Redesigning a minibinder for the AbiEi antitoxin C-terminal domain, one variant at a time

The surface this binder covers is a mixed one: an exposed strand edge, greasy patches on the helices around it, and charged residues of both signs scattered along the rim. It belongs to a bacterial AbiEi antitoxin C-terminal domain-containing protein, and the sequence shown may be one domain of a longer chain.

Target sequence: MVRFLWCILKVSSPALTMLDLVKYESSVGYLERSAKVIYELAEVVEVDELEPLFPLFSTRALQRLEYILEKVVQESRLHPAVFSFLKDHTLKYIPLISNYDGIVIERDDKWKIDVNEEMQIEV

The binder is a 65-residue minibinder with three strands and a long helix.

Starting binder: QKKRVEVYYAREIGPTLEEAIEKIKQAEELKKKLEEQGKKVRSVVFVDENGDKLILTIVLIVAKN

This is the structural model for those sequences.
């Protein structure tokens, strides 16, 4: 991925970056800041760039991405593709924010997400 | 809508604060180089914690206009 090692930054794409931002279990606040970047990147990502990447990521990452795209960013072009991919998978309930003792304020049965912090982005 | 956008991305788990600052400076230098080439660059930097470790995330979003 990196053609030269002159700095730590690697060449990526908008679609790959969007997925990398939700790839790991998150701490309090990290996912909300990542959602702001996801909001910006979603404007330039096409479904045909994103779909081929789905098999490279865990269902947990995709569950979080779908939730963020649909409920936080409120974008409409990309999240149906995530939904369509996940339909064939057995999903487990996961907390929206990992390693966080917050009270579950909502359980999203569609995506098997325990919402343990309300996320909002300023646009 | 296929816009010409490039992304430079780094995520490191466990740098010291001094190491994180140096890497942020390297990203700023890359941003300046890209701007000298006529590109528009948006820089986003997160420093966060997971357990005892810092997590550094750097995203440069580069438009070719």
């Amino acid at each position: 991925m990196v053609r030269f090692l002159w700095c730590i930054l690697k060449v990526s794409s908008p679609a790959l970056t969007m997925l990398d931002l939700v790839k790991y279990e998150s701490s309090v606040g990290y996912l909300e800041r990542s959602a702001k970047v996801i909001y910006e990147l979603a404007e330039v990502v096409e479904v045909d760039e994103l779909e081929p990447l789905f098999p490279l990521f865990s269902t947990r990452a995709l569950q979080r991405l779908e939730y963020i795209l649909e409920k936080v960013v409120q974008e409409s072009r990309l999240h149906p593709a995530v939904f369509s991919f996940l339909k064939d998978h057995t999903l487990k309930y996961i907390p929206l924010i990992s390693n966080y003792d917050g009270i579950v304020i909502e359980r999203d049965d569609k995506w098997k997400i325990d919402v343990n912090e309300e996320m909002q982005i300023e646009v | 809508q296929k816009k010409r956008v490039e992304v430079y991305y780094a995520r490191e788990i466990g740098p010291t604060l001094e190491e994180a600052i140096e890497k942020i400076k390297q990203a700023e230098e890359l941003k300046k180089k890209l701007e000298e080439q006529g590109k528009k660059v948006r820089s986003v930097v997160f420093v966060d914690e997971n357990g005892d470790k810092l997590i550094l995330t750097i995203v440069l979003i580069v438009a070719k206009n």

In the starting model, the binder's strand 1 lies along the target's strand K10 to S12. Binder residues V7 and Y9 make backbone hydrogen bonds to target S12 and K10, and V5 and V7 pack on target P14. Strand 2 of the binder reaches target helix residues Y30, R33, S34, V37 and E40, while strand 3 adds contacts with L9 and L41. Helix 1 of the binder sits near target I8. Structures and outcomes alike are computed: every change in binding described here is a prediction, and none was measured. Each variant below was built on the current lead, which at first is the starting binder.

1. The first variant was K23L, in helix 1 of the binder. The predicted verdict was an improved binder, and K23L became the current lead. The original lysine packed only on target I8. The leucine packed on R3, L5 and I8, and nearby the binder's E12 gained packing on I8 while E19 formed a salt bridge with R3. Contacts from the binder's I58 and L60 to target L9 were lost. A likely reason for the gain is that an uncharged, greasy side chain suits the hydrophobic pair L5 and I8 better than a charged lysine does.

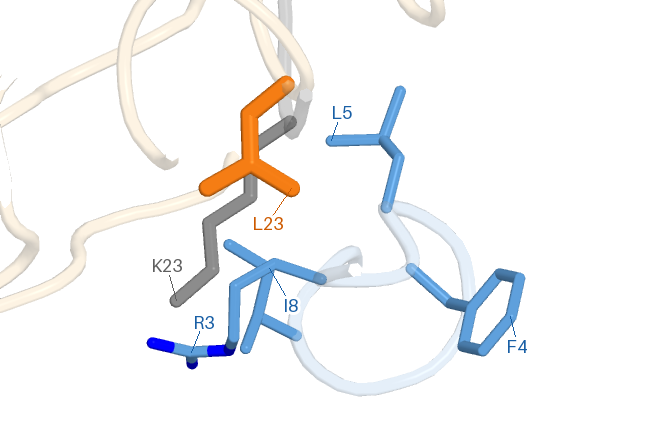
Close-up of the K23L variant, with the old side chain in gray, the new one in orange and target residues R3, F4, L5 and I8 in blue. Only one of the repeated predictions is pictured each time, with dashes for its possible hydrogen bonds; only those that persist from model to model count as bonds in the text.

2. The next variant, L23V, changed the same helix position again. If tested, it should come out behind the current lead, so leucine stayed. The leucine had packed on target R3, L5 and I8; the valine held no steady contact with the target, and the whole pose shifted. The binder's E19 lost its salt bridge with R3, and Q26 lost its hydrogen bond to the backbone of R3. New contacts from K2 to E46 and from I58 to L9 did not make up for this in the prediction. Valine is also hydrophobic, so the difference probably lies in size: it may be too small to fill the space that leucine occupied.

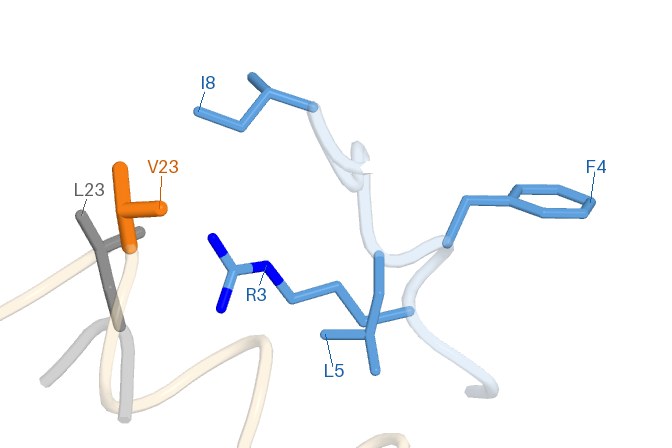
Close-up of the L23V variant, with target residues R3, F4, L5 and I8.

3. E49D shortened an acidic side chain in strand 2 of the binder. The interface was predicted to bind no differently, and the current lead was left as it was. Neither the glutamate nor the aspartate had a steady contact with the target. Around them, the binder's D48 gained packing on target Y30 and F46 lost packing on L21. The similar result makes sense, since the change keeps the negative charge and happens at a position the target hardly senses.

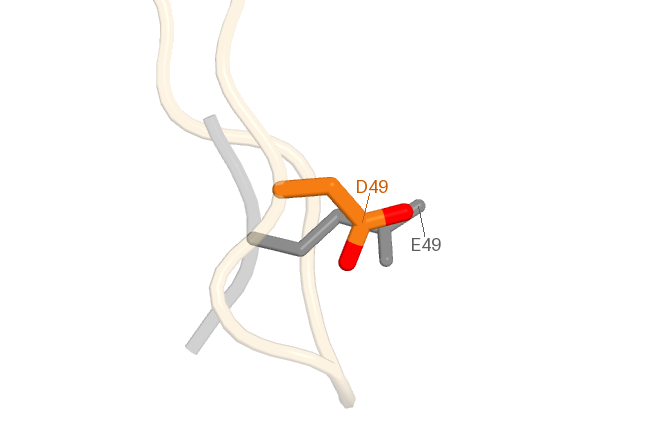
Close-up of the E49D variant, where no target residue lies close enough to be drawn.

4. This variant combined two changes, E22W in helix 1 and V47I in strand 2. Its predicted affinity for the target was lower than that of the current lead, and neither change was kept. E22 had made only marginal contact with target R3, and the tryptophan made only marginal contact with C7. At position 47, valine and isoleucine both just grazed R33. Elsewhere, the binder's E12 lost its packing on I8, L23 its packing on L5, and Q26 its hydrogen bond to the backbone of R3. The large aromatic ring seems to have found little to pack against, but the two changes came together, so the blame cannot be divided between them.

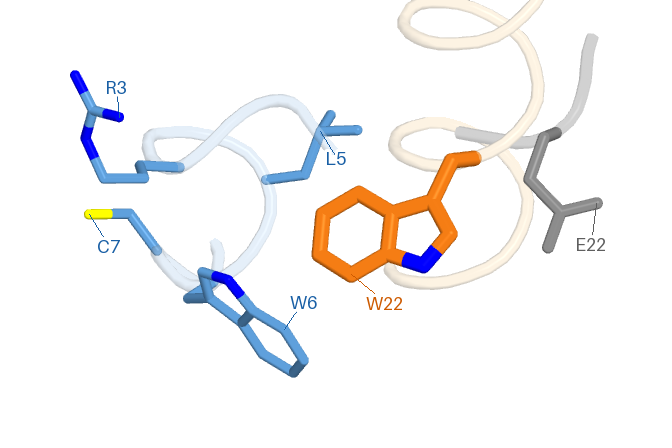
Close-up of the E22W change in the E22W and V47I variant, with target residues R3, L5, W6 and C7.

5. K3A trimmed a lysine in the loop at the start of the binder. The variant was modelled as associating with the target less readily than the current lead, and the lysine stayed. K3 had packed on target V44, made a hydrogen bond to that residue's backbone and formed a salt bridge with target E46. The alanine kept only a faint contact with V44. Alanine has neither the charge to pair with E46 nor the length to reach far, which probably accounts for the predicted loss.

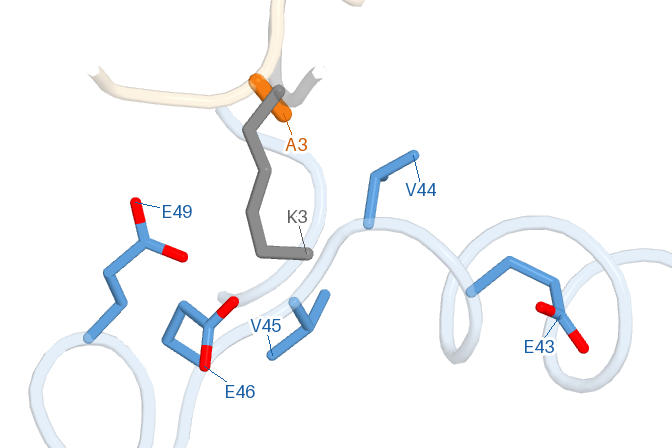
Close-up of the K3A variant, with target residues E43, V44, V45, E46 and E49.

6. R11P placed a proline in strand 1 of the binder. The change is thought to leave the binder less able to bind the target, so it was not carried forward. R11 had packed on target Y24. The proline packed on D20 and L21 instead, and the pose shifted. The binder's I13 picked up Y24, and E19 and E22 moved onto C7, while K3 lost V44 and both A10 and E12 lost I8. One plausible factor is the loss of arginine's positive charge in a neighbourhood that includes the acidic D20.

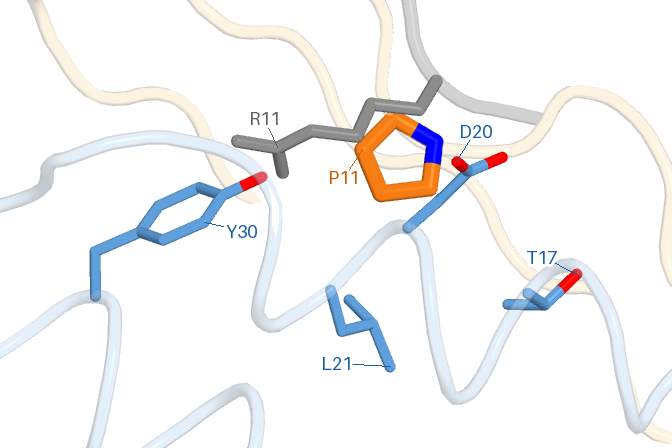
Close-up of the R11P variant, the old binder laid onto the new pose, with target residues T17, D20, L21 and Y30.

7. D48W replaced a small acidic side chain in strand 2 with a large aromatic one. The predicted verdict was an impaired binder, and the aspartate was retained. D48 had packed on target S27 and made hydrogen bonds to both its side chain and its backbone. The tryptophan still packed on S27 and added Y30, but the hydrogen bonds were gone, and the binder's E12 lost its packing on I8. The extra aromatic contact apparently did not repay the loss of polar bonds to a polar serine.

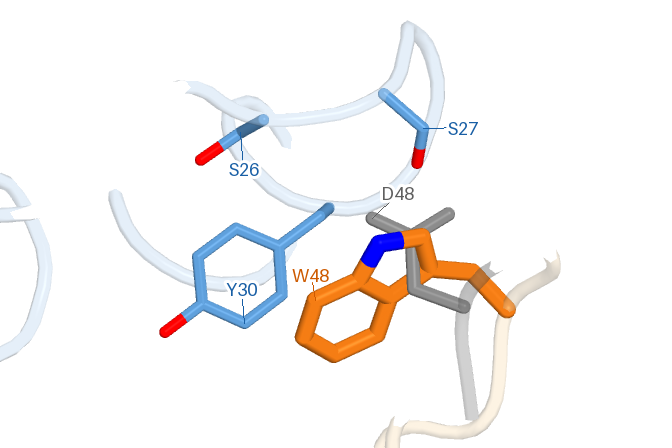
Close-up of the D48W variant, with target residues S26, S27 and Y30.

8. E12R reversed the charge of a side chain near the end of strand 1. If tested, it should come out behind the current lead, which therefore did not change. E12 had formed a salt bridge with target R3 and packed on I8; the arginine made only slight contact with I8. The binder's R11 gained hydrogen bonds to the backbone of D20 and to Y30, and I13 gained packing on Y24. Against that, V5 lost P14, E19 lost its packing on R3, and L23 lost L5. The simplest explanation is charge: an arginine here faces the target's own arginine, and like charges repel.

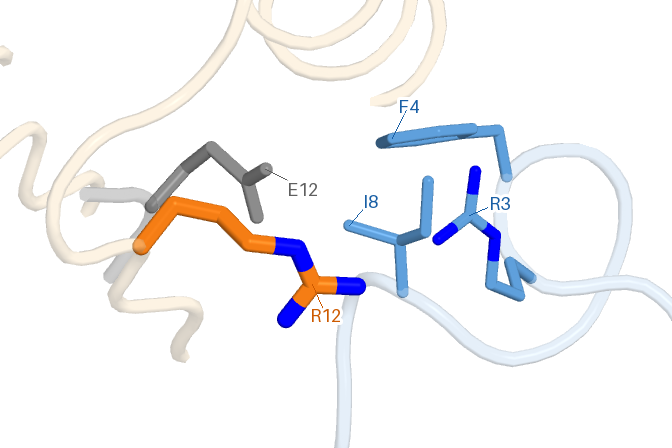
Close-up of the E12R variant, with target residues R3, F4 and I8.

9. E12L tried a greasy side chain at the same position. The interface was predicted to bind worse, and E12 remained in the lead. Unlike the arginine, the leucine kept its packing on target I8, but it could not form the salt bridge with R3. The binder's E19 lost its own salt bridge with R3 as well, and Y8 lost its packing on L9. New contacts from R11 and D48 to Y30 did not offset this. Since the packing on I8 survived, the missing negative charge opposite R3 is the likeliest cause.

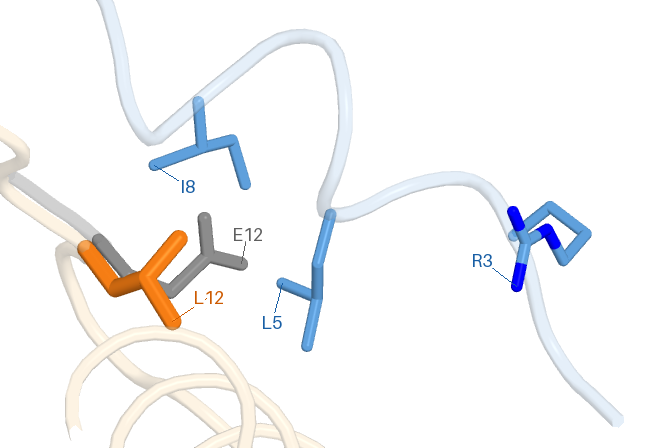
Close-up of the E12L variant, with target residues R3, L5 and I8.

10. The next variant paired K3D in the starting loop with V7Y in the middle of strand 1. Its predicted affinity was much lower than that of the current lead, and both changes were dropped. In the lead, K3 bonded to target V44 and E46, while V7 packed on S12, S13, P14 and T17 and shared a backbone hydrogen bond with S12. The model of the variant was too uncertain for its new contacts to be read. K3D would set a negative charge near the negative E46, and V7Y would push a bulky ring into a closely packed spot. Either could hurt, and this variant cannot separate them.

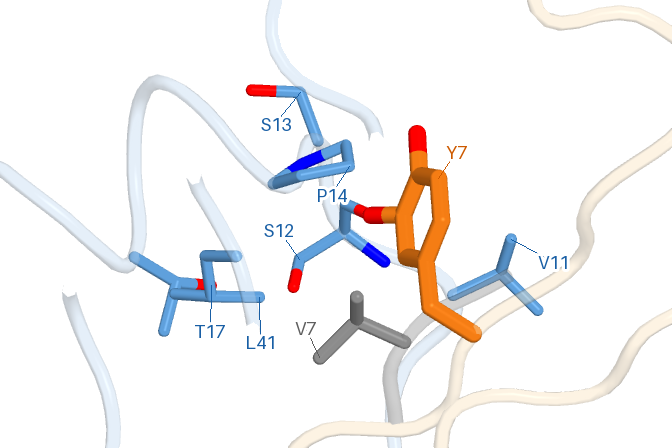
Close-up of the V7Y change in the K3D and V7Y variant, with target residues V11, S12, S13, P14, T17 and L41.

11. V47Q put a polar side chain in strand 2 of the binder. The variant was modelled as associating less readily than the current lead, and the valine stayed. V47 had only brushed target R33. With glutamine in place, the residue's backbone made a hydrogen bond to R33, and R11, D48 and I58 gained contacts with Y30 or L9. Far from the change, E19 lost its salt bridge with R3 and L23 lost its packing on L5. The contacts at position 47 itself do not explain the result; the losses around R3 and L5 may be part of it.

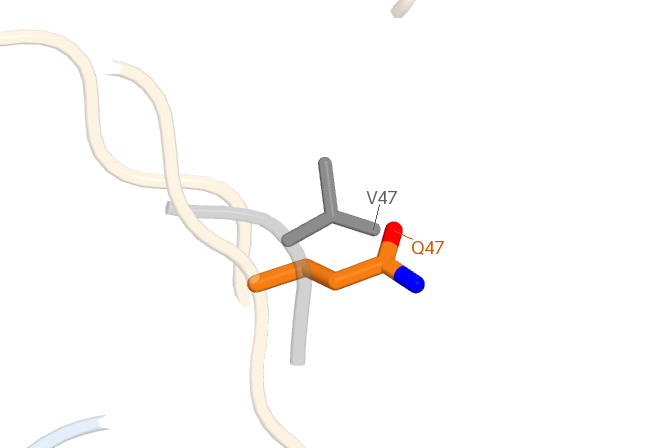
Close-up of the V47Q variant, where no target residue lies close enough to be drawn.

12. V44N swapped a greasy side chain for a polar one in strand 2 of the binder. The change is thought to leave the binder better able to bind the target, and the variant became the current lead. The binder's V44 had packed on target V37. The asparagine kept that packing and added a hydrogen bond to target E40, while D48 gained packing on Y30. Some packing was lost: K3 on the target's own V44, R42 on E40, and F46 on L21. The probable advantage is that a polar side chain can satisfy the charged E40, which valine could not.

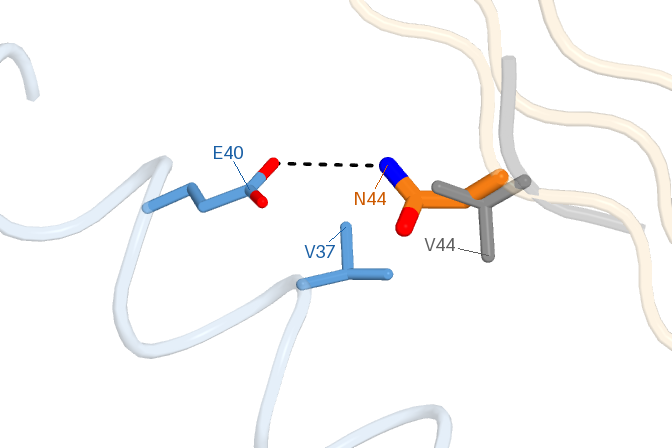
Close-up of the V44N variant, with target residues V37 and E40.

13. V7A trimmed the valine in the middle of strand 1. The predicted verdict was a severely impaired binder, and the valine stayed. V7 had packed on target S12, S13, P14 and T17. The alanine kept the backbone hydrogen bond with S12 but packed only on T17. The binder's E12 also lost its salt bridge with R3 and its packing on I8, and E19 lost its packing on R3. With the backbone bond intact, the large predicted drop probably reflects the lost bulk of the side chain.

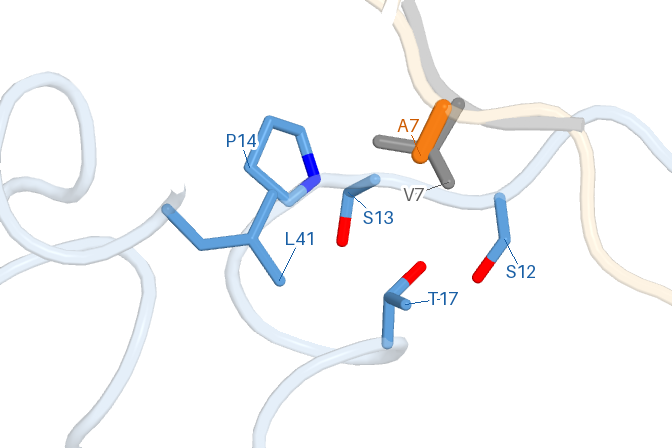
Close-up of the V7A variant, with target residues S12, S13, P14, T17 and L41.

14. This variant joined K2A, in the starting loop, to V5L, in strand 1. If tested, it should come out behind the current lead, and neither change was adopted. K2 had packed on target E46, and the alanine held no steady contact. V5 had packed on P14 and V44, whereas the leucine packed only on V44. The binder's R11 gained packing on Y30. Losing a positive charge beside E46 may have contributed, but the loss of P14 is just as visible, and the two effects were not tested apart.

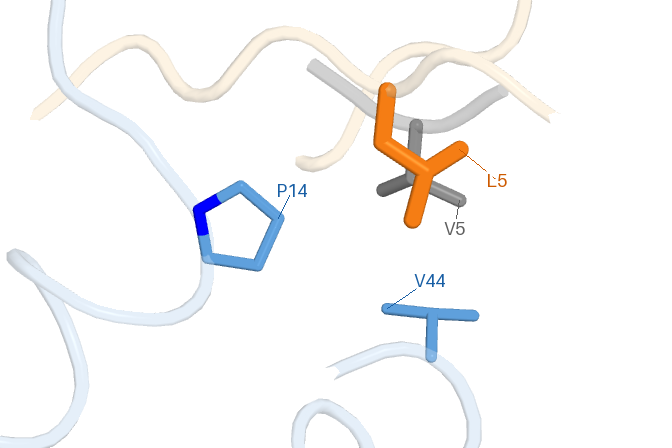
Close-up of the V5L change in the K2A and V5L variant, with target residues P14 and V44.

15. R11I returned to the strand 1 arginine, this time with a greasy, branched side chain. The interface was predicted to bind worse, and the arginine was kept. The isoleucine actually touched more of the target, packing on D20 and L21 as well as Y24, and the binder's Y9 gained a hydrogen bond to D20. But E19 lost its packing on R3, and Q26 its hydrogen bond to the backbone of R3. As with the proline, an uncharged side chain now sat against acidic D20, which may be a poor match despite the added contact.

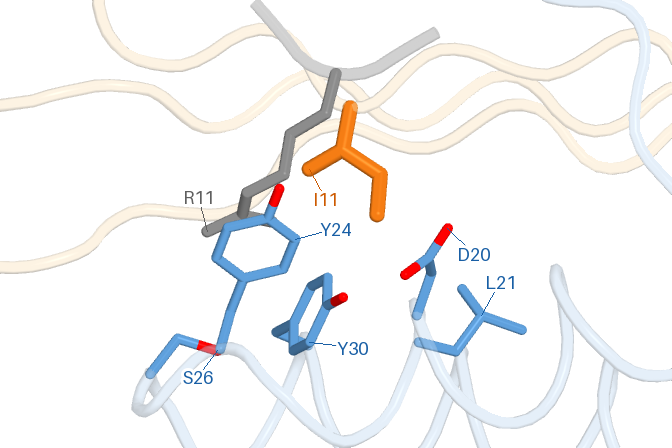
Close-up of the R11I variant, with target residues D20, L21, Y24, S26 and Y30.

16. Two strand 2 residues changed together here, F46M and D48A. The predicted affinity was lower than that of the current lead, so both original residues stayed. F46 and the methionine packed on the same target residues, Y30 and R33. D48 had made a hydrogen bond to S27 and a salt bridge with R33 as well as packing on Y30; the alanine kept only the packing. The binder's N44 also lost its hydrogen bond to E40. The loss of aspartate's charge and polarity is the more visible damage, though a contribution from F46M cannot be excluded.

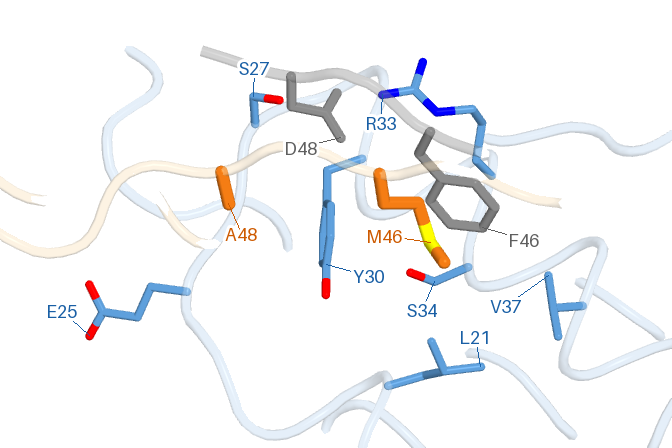
Close-up of the F46M and D48A variant, with target residues L21, E25, S27, Y30, R33, S34 and V37.

17. Y8L in strand 1 was combined with T57Y in strand 3. The variant was modelled as associating with the target more readily than the current lead, and it became the new one. Tyrosine and leucine at position 8 packed on the same target residues, L9 and V11. At position 57, the threonine had barely met L21 and Y30, while the tyrosine packed on both. The binder's Y9 also gained packing on T17. A larger aromatic side chain against L21 and Y30 is a reasonable explanation, but the share owed to Y8L is unknown.

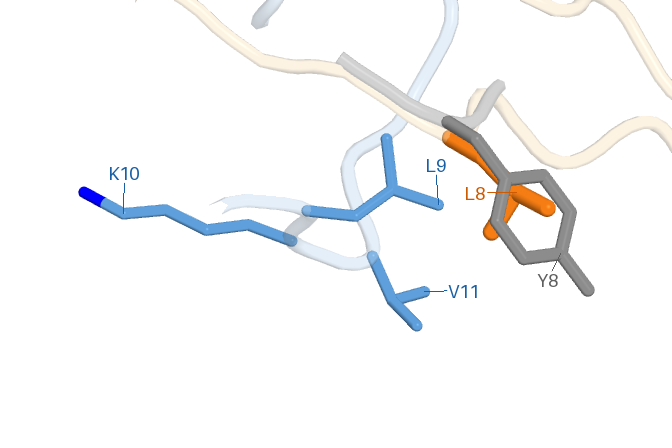
Close-up of the Y8L change in the Y8L and T57Y variant, with target residues L9, K10 and V11.

18. The last variant brought back R11I, now alongside E49Y in strand 2. It is thought to leave the binder far less able to bind the target, and the current lead stood. R11 had packed on Y24; this time the isoleucine held no steady contact. Position 49 had none before or after. Elsewhere the binder's Y9 lost T17, D48 lost Y30, and V59 lost V37. R11I alone had already been predicted to weaken an earlier lead, but these contacts do not explain why the drop was so large, or how much of it came from the tyrosine.

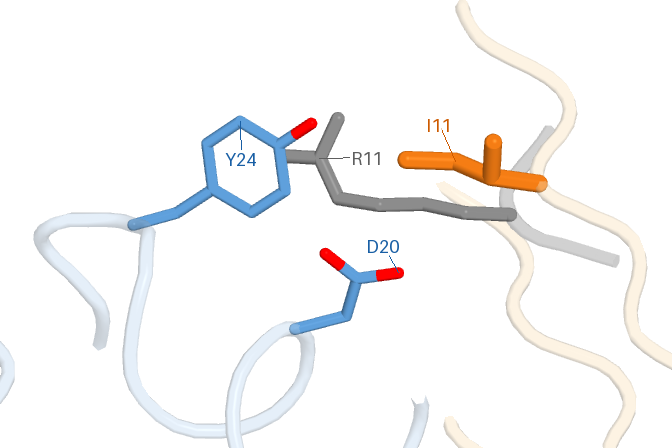
Close-up of the R11I change in the R11I and E49Y variant, with target residues D20 and Y24.

The best design overall was therefore the variant carrying K23L, V44N, Y8L and T57Y, predicted to bind far better than the starting binder.

Final binder: QKKRVEVLYAREIGPTLEEAIELIKQAEELKKKLEEQGKKVRSNVFVDENGDKLILYIVLIVAKN

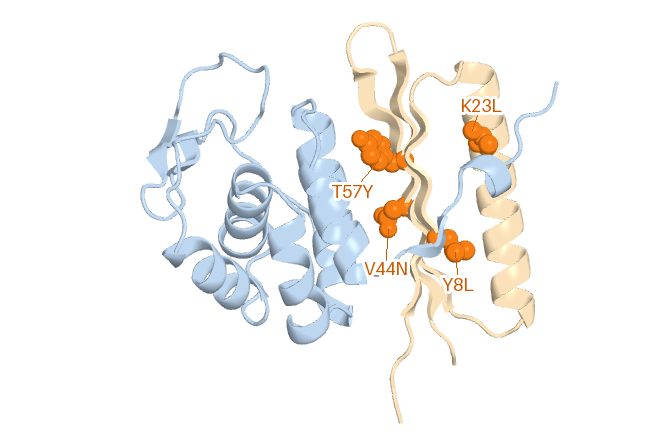
The whole final complex, with the target in pale blue, the binder in pale orange and the side chains that differ from the start shown as orange spheres.

What does this target want from a binder? The predictions favor a strand laid along K10 to S12, with a valine at binder position 7 to fill the space by S12, S13, P14 and T17. Alanine there was predicted to be far too small. They favor a leucine at position 23, large and greasy enough for L5 and I8, where lysine and valine both did worse.

Around that core, charge and polarity should match. Target R3 calls for an acidic residue at position 12, and E19 supports it with a second salt bridge. A lysine at position 3 suits E46, an asparagine at 44 suits E40 while still packing on V37, and an aspartate at 48 suits S27. Arginine at 11 outperformed both proline and isoleucine in the predictions, although its contacts only partly show why. A tyrosine at 57 probably helps by covering L21 and Y30, though it was only tried together with Y8L.

The things to avoid follow from this: positive or neutral side chains facing R3, lost positive charge near E46, trimmed side chains in the packed strand, and aromatic bulk that costs polar bonds, as at position 48. Position 49 tolerated a swap between two acids, but that says little about larger changes there.